# Mutating a nanobody against a MIP18 family-like domain

The target is a MIP18 family-like domain-containing protein. The site on it consists mostly of loops, with some helical residues, and mixes nonpolar side chains with acidic and other polar groups.

Target sequence: MAEEIQLIDALKQVIDPELMVNIVDLGLVYDIAQEEEGVVQVQMTLTSPACPAGPQIISQAKMALEGVEDVNEAKIELVMSPPWSPERMTDDARDQLGIF

Starting nanobody: QVQLVESGGGLVQAGGSLRLSCAASGIISRINVNGWYRQAPGKERELVAGIKVRNGNTYYADSVKGRFTISRDNAKNTVYLQMNSLKPEDTAVYYCAALIVSSGVQYYWGQGTQVTVSS

None of these nanobodies has been made or assayed, so all structures and outcomes are predictions. Residues are numbered sequentially along each chain, not by an antibody scheme. Each mutant is built from, and compared with, the best design so far, called the incumbent.

## Y59I

What happens when isoleucine replaces Tyr59 in the binder's CDR2?

The mutant is predicted to bind worse. Tyrosine rests against target Pro17 and Met20 and hydrogen-bonds to target Gln56. Isoleucine keeps the nonpolar contacts but cannot form that bond, which probably contributes to the loss.

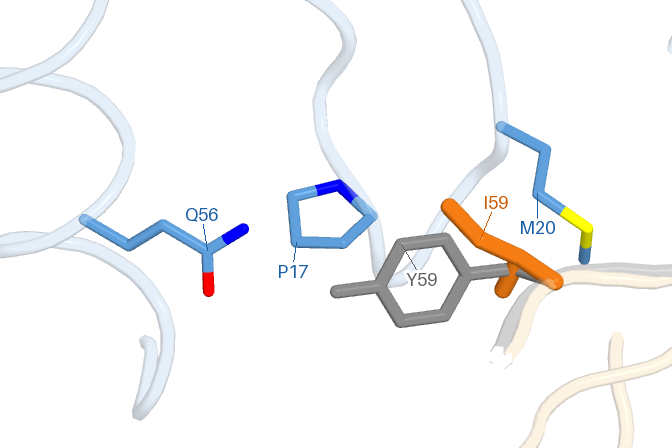
Y59I beside target Pro17, Met20 and Gln56, with the old side chain gray, the new one orange and target residues blue. Dashes in these pictures mark polar contacts in a single prediction; a bond that most other predictions lack is treated as absent in the text.

## Y107R

How does arginine fare in place of CDR3's Tyr107?

Predicted affinity is about the same, so tyrosine stays. Its hydrogen bond to target Glu18 and packing against Glu18 and Pro52 give way to a salt bridge with Glu18 and a hydrogen bond to target Ser48. Binder Tyr37 also loses touch with Pro52. The gains and losses appear to cancel.

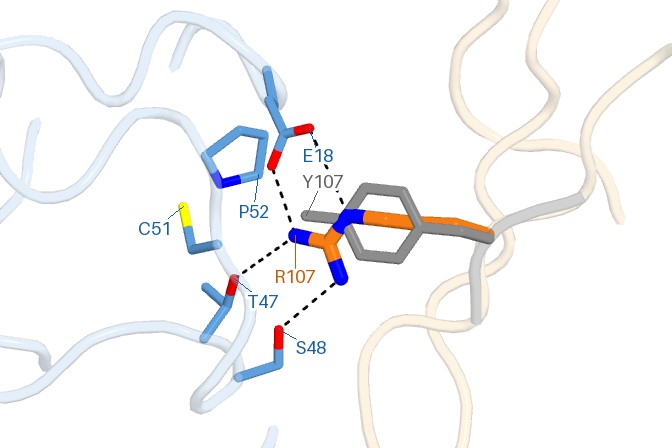
Y107R with target Glu18, Thr47, Ser48, Cys51 and Pro52.

## Y59E

What does glutamate do at binder position 59?

It is expected to reduce affinity. Contact with target Met20 survives, but those with Pro17 and Gln56 disappear. A charged side chain seems a poor substitute for a ring on this largely nonpolar patch.

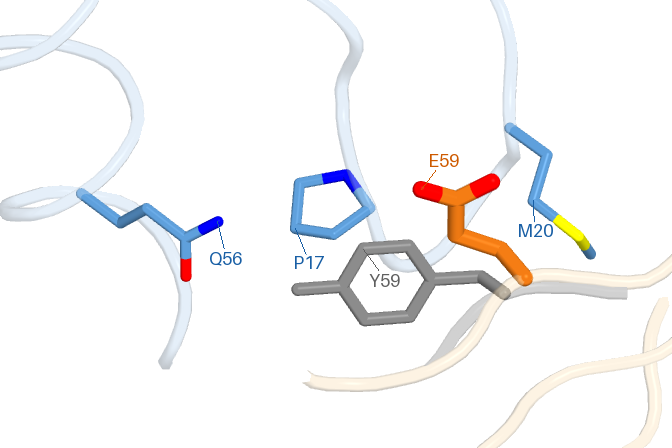
Y59E with target Pro17, Met20 and Gln56.

## R54H

What follows when CDR2's Arg54 becomes histidine?

Modelled binding is essentially unchanged, and the incumbent stands. Arginine hydrogen-bonds to the backbone of target Asp95 and lies along Leu97, Gly98 and Phe100, whereas the shorter histidine reaches only Gly98. The contacts do not explain why this costs so little.

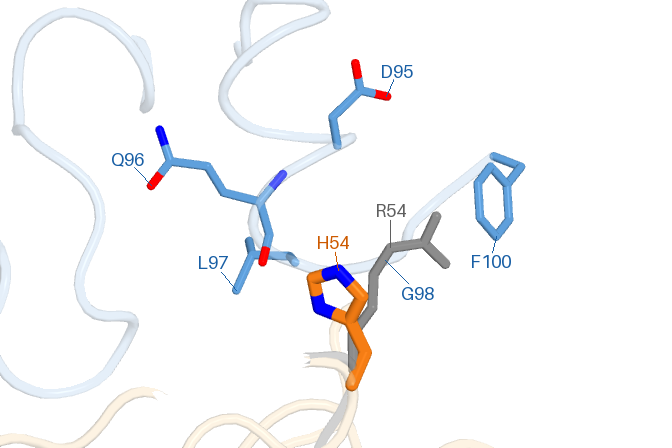
R54H with target Asp95, Gln96, Leu97, Gly98 and Phe100.

## V33L

How does leucine compare with Val33 in CDR1?

By the model, this mutant is less likely to bind. Valine sits against target Leu19 and Met20, while leucine meets only Leu19. Both side chains are hydrophobic, so shape is the likely difference.

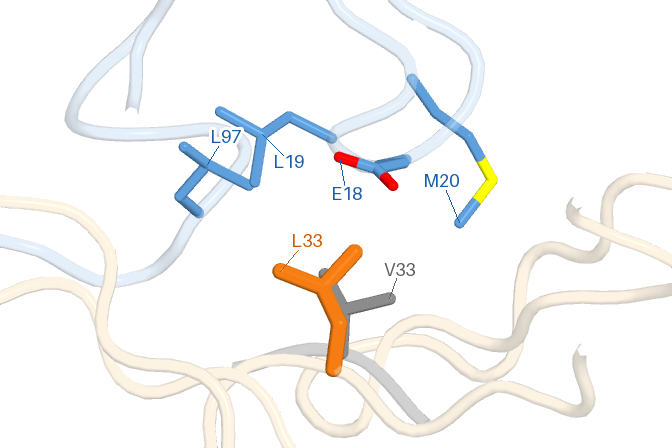
V33L with target Glu18, Leu19, Met20 and Leu97.

## L99R and S102V

What comes of putting arginine at 99 and valine at 102 in CDR3?

The pair is predicted to bind far worse. In the incumbent, Leu99 only grazes target Glu18 and Leu19, and Ser102 brushes target Pro86. The mutant cannot be placed reliably on the target, so its contacts are unknown, and neither mutation can be blamed alone.

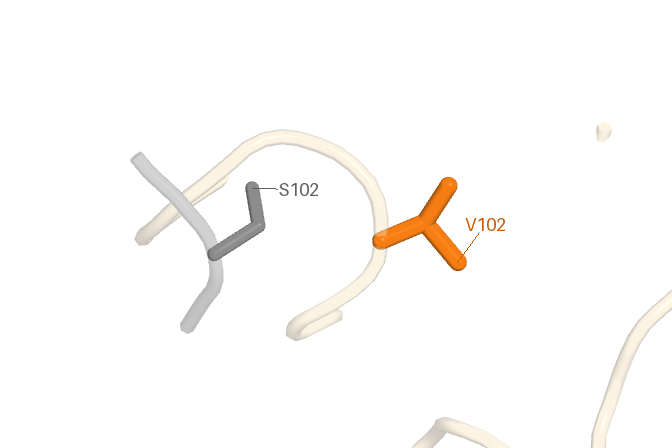
S102V, laid onto the incumbent's pose, with no target residue near enough to draw.

## T58D and Y59V

What if CDR2 takes aspartate at 58 and valine at 59?

Together they are expected to reduce affinity. Position 58 stays at the fringe of target Met20, while valine keeps Met20 but gives up target Pro17 and Gln56. This resembles the earlier Tyr59 replacements, although the aspartate may also matter.

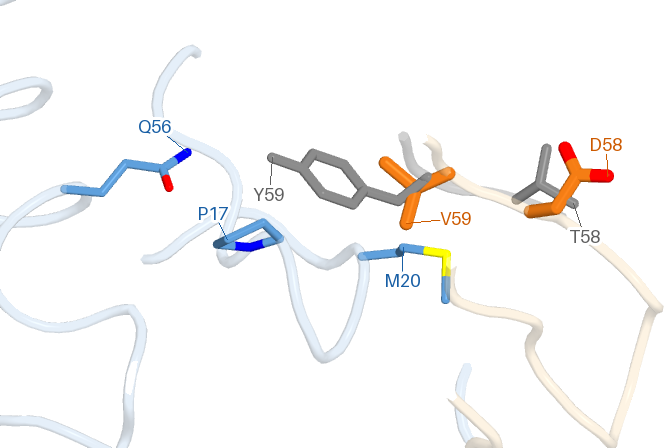
T58D and Y59V with target Pro17, Met20 and Gln56.

## Y59F

What is the effect of phenylalanine, which lacks tyrosine's hydroxyl, at binder position 59?

The model has it binding worse. The ring now touches target Glu18 and Met20, leaving Pro17 and Gln56. Elsewhere, binder Lys52 and Val105 gain hydrogen bonds to the target backbone at Leu19 and Thr47, and binder Val101 reaches target Trp84. Binder Val33, Tyr37 and Leu47 lose target Leu19, Pro52 and Glu18, respectively. The hydroxyl's bond to Gln56 may therefore help seat both the ring and the wider interface.

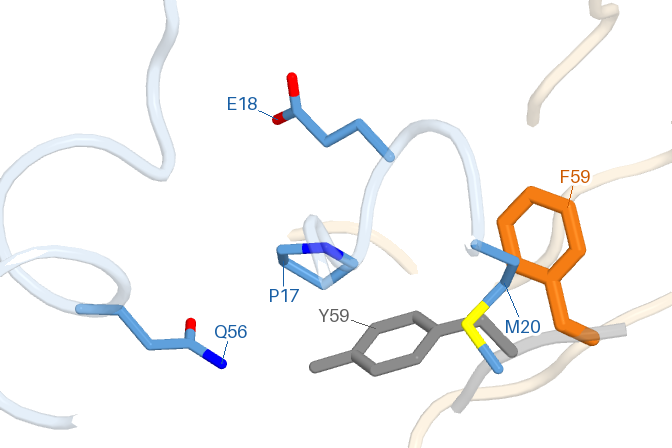
Y59F with target Pro17, Glu18, Met20 and Gln56.

## V101T

How does the design respond to threonine in place of CDR3's Val101?

It is far less likely to bind, by the model. Valine nestles against target Pro86 and Ile99, and the mutant yields no dependable bound structure. Threonine has nearly the same shape but swaps a methyl for a hydroxyl, suggesting that this patch tolerates polarity poorly.

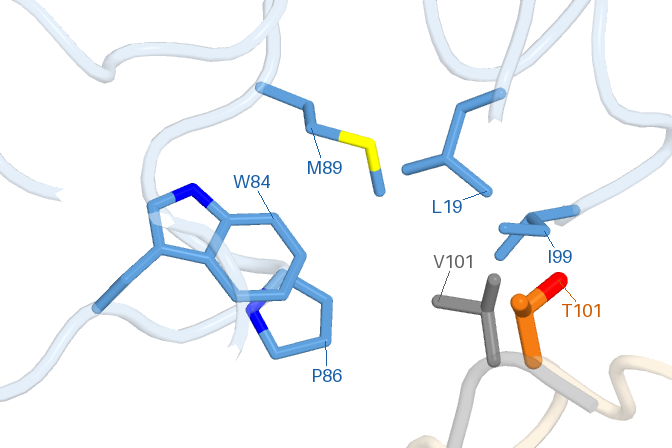
V101T, laid onto the incumbent's pose, with target Leu19, Trp84, Pro86, Met89 and Ile99.

## I28T and S103R

What do threonine at 28 in CDR1 and arginine at 103 in CDR3 bring?

Expected affinity hardly moves, and neither is kept. Position 28 has no lasting target contact in either form. Position 103 skims target Ser85 and Pro86, and as arginine also Trp84, probably too lightly to matter.

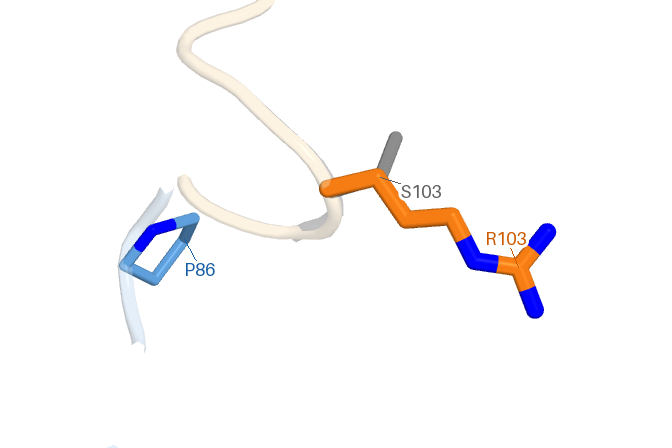
S103R with target Pro86.

## N32V

What happens when valine replaces Asn32 in CDR1?

The mutation is expected to enhance affinity, and this mutant becomes the incumbent. Asparagine hydrogen-bonds to the backbone of target Leu97, while valine instead packs against target Ile99. Nonpolar contact may be worth more here, since a polar group must shed water to make its bond.

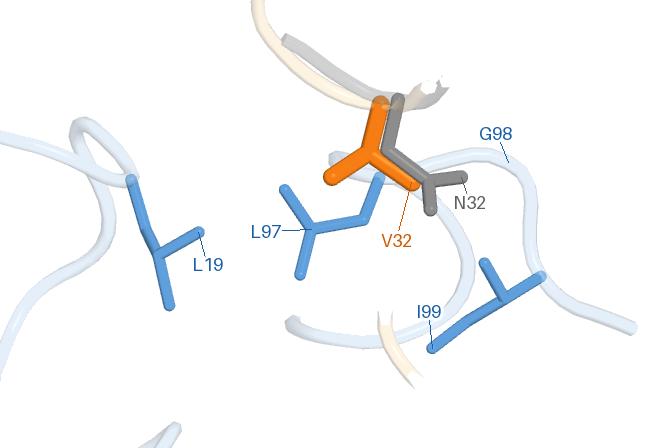
N32V with target Leu19, Leu97, Gly98 and Ile99.

## V101I

How does isoleucine fare at binder position 101?

Predicted binding stays level, so valine remains. Either residue contacts target Pro86 and Ile99, and in the mutant binder Lys52 also touches target Leu97. The patch apparently accepts a slightly larger hydrophobic group without rewarding it.

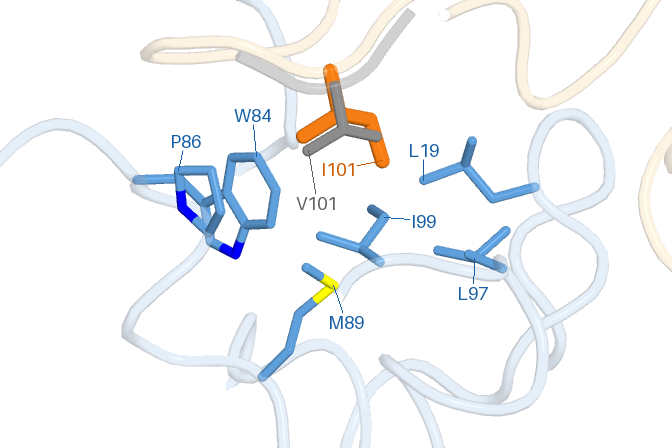
V101I with target Leu19, Trp84, Pro86, Met89, Leu97 and Ile99.

## K52L and S103E

What results from leucine at 52 in CDR2 with glutamate at 103 in CDR3?

The mutant is predicted to bind better, and both mutations join N32V in the incumbent. Leucine keeps lysine's packing against target Met20 but drops its hydrogen bonds to the Met20 backbone and target Gln96. Binder Val33 also loses Met20, while position 103 remains in glancing contact with target Trp84, Ser85 and Pro86. Removing a charge beside methionine could help, but the two mutations' effects cannot be separated.

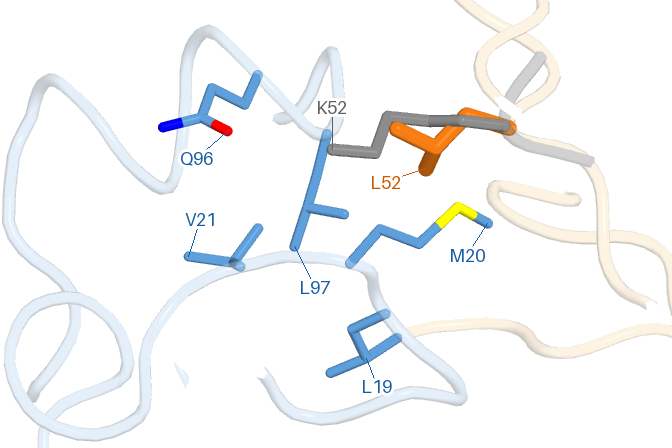
K52L with target Leu19, Met20, Val21, Gln96 and Leu97.

## S29D and S102V

What if CDR1's Ser29 becomes aspartate and CDR3's Ser102 becomes valine?

Computed affinity is much the same, and neither is carried forward. Position 29 makes no consistent target contact, and 102 still just brushes target Pro86. This hints that L99R drove the earlier loss alongside S102V, though the background now differs.

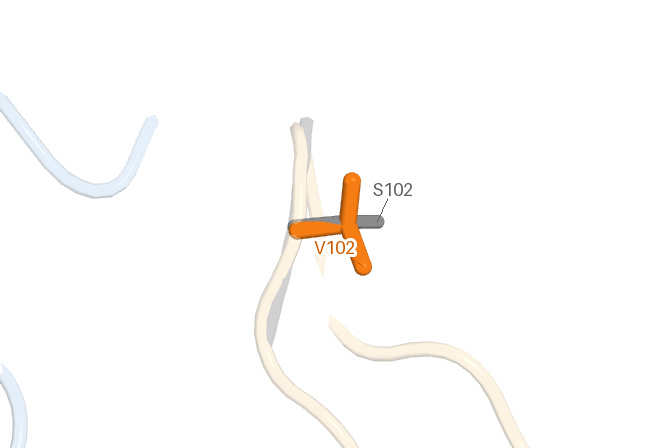
S102V, with no target residue near enough to draw.

## Y59M and V101Y

How do methionine at 59 in CDR2 and tyrosine at 101 in CDR3 combine?

They are expected to reduce affinity sharply. Methionine retains target Pro17 and Met20 without the Gln56 bond. Tyrosine retains target Pro86 and Ile99 but loses Trp84, which the incumbent's valine touches. The missing bond and the bulky, more polar ring could both contribute.

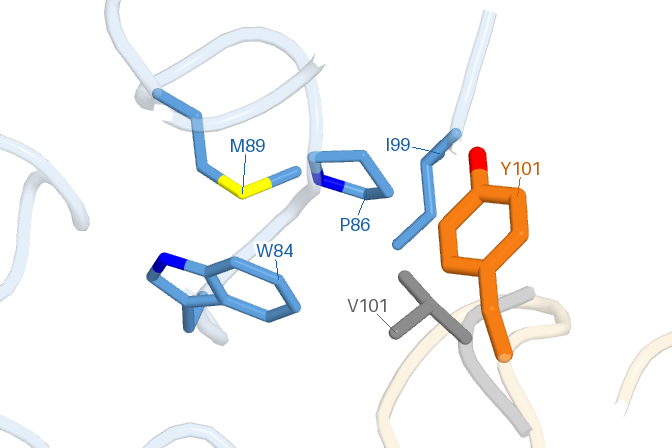
V101Y with target Trp84, Pro86, Met89 and Ile99.

## V33L and S102G

What do leucine at 33 in CDR1 and glycine at 102 in CDR3 do together?

The mutant is predicted to bind far worse. Leucine adds target Glu18 and Met20 to valine's contact with Leu19, yet binder Tyr59 loses its bond to target Gln56. Position 102 still only grazes target Pro86. Leucine may shift the fit and glycine may loosen CDR3, but their shares are unknown.

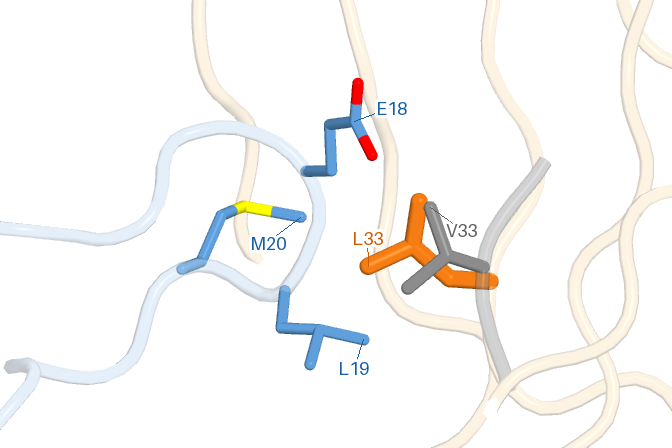
V33L with target Glu18, Leu19 and Met20.

## What this target wants

The best design overall carries N32V, K52L and S103E. It is predicted to bind better than the start, with a confidently modelled interface.

Final nanobody: QVQLVESGGGLVQAGGSLRLSCAASGIISRIVVNGWYRQAPGKERELVAGILVRNGNTYYADSVKGRFTISRDNAKNTVYLQMNSLKPEDTAVYYCAALIVSEGVQYYWGQGTQVTVSS

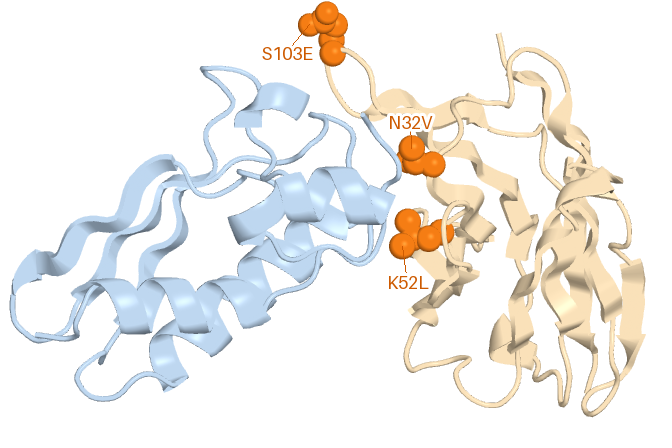
The final complex, with the target pale blue, the binder pale orange and the N32V, K52L and S103E side chains as orange spheres.

The predictions favor aliphatic side chains against the target's nonpolar loop residues: binder Val32 on target Ile99, Val33 on Leu19, and Val101 on Trp84, Pro86 and Ile99. Binder Leu52 on target Met20 fits this pattern, though it is assessed only together with Glu103. They also favor tyrosine at binder position 59, where it combines packing on target Pro17 and Met20 with a hydrogen bond to Gln56.

Around these, binder Tyr37 and Tyr107 hydrogen-bond to target Glu18, binder Leu47 covers target Pro17 and Glu18, binder Val105 pairs backbones with target Thr47, and binder Arg54 forms a salt bridge with target Asp95. Binder positions 54 and 107 tolerate the alternatives tried.

The predictions argue against replacing the binder's Tyr59, enlarging Val33 to leucine or making position 101 polar, and less certainly against tyrosine at 101 or arginine at 99.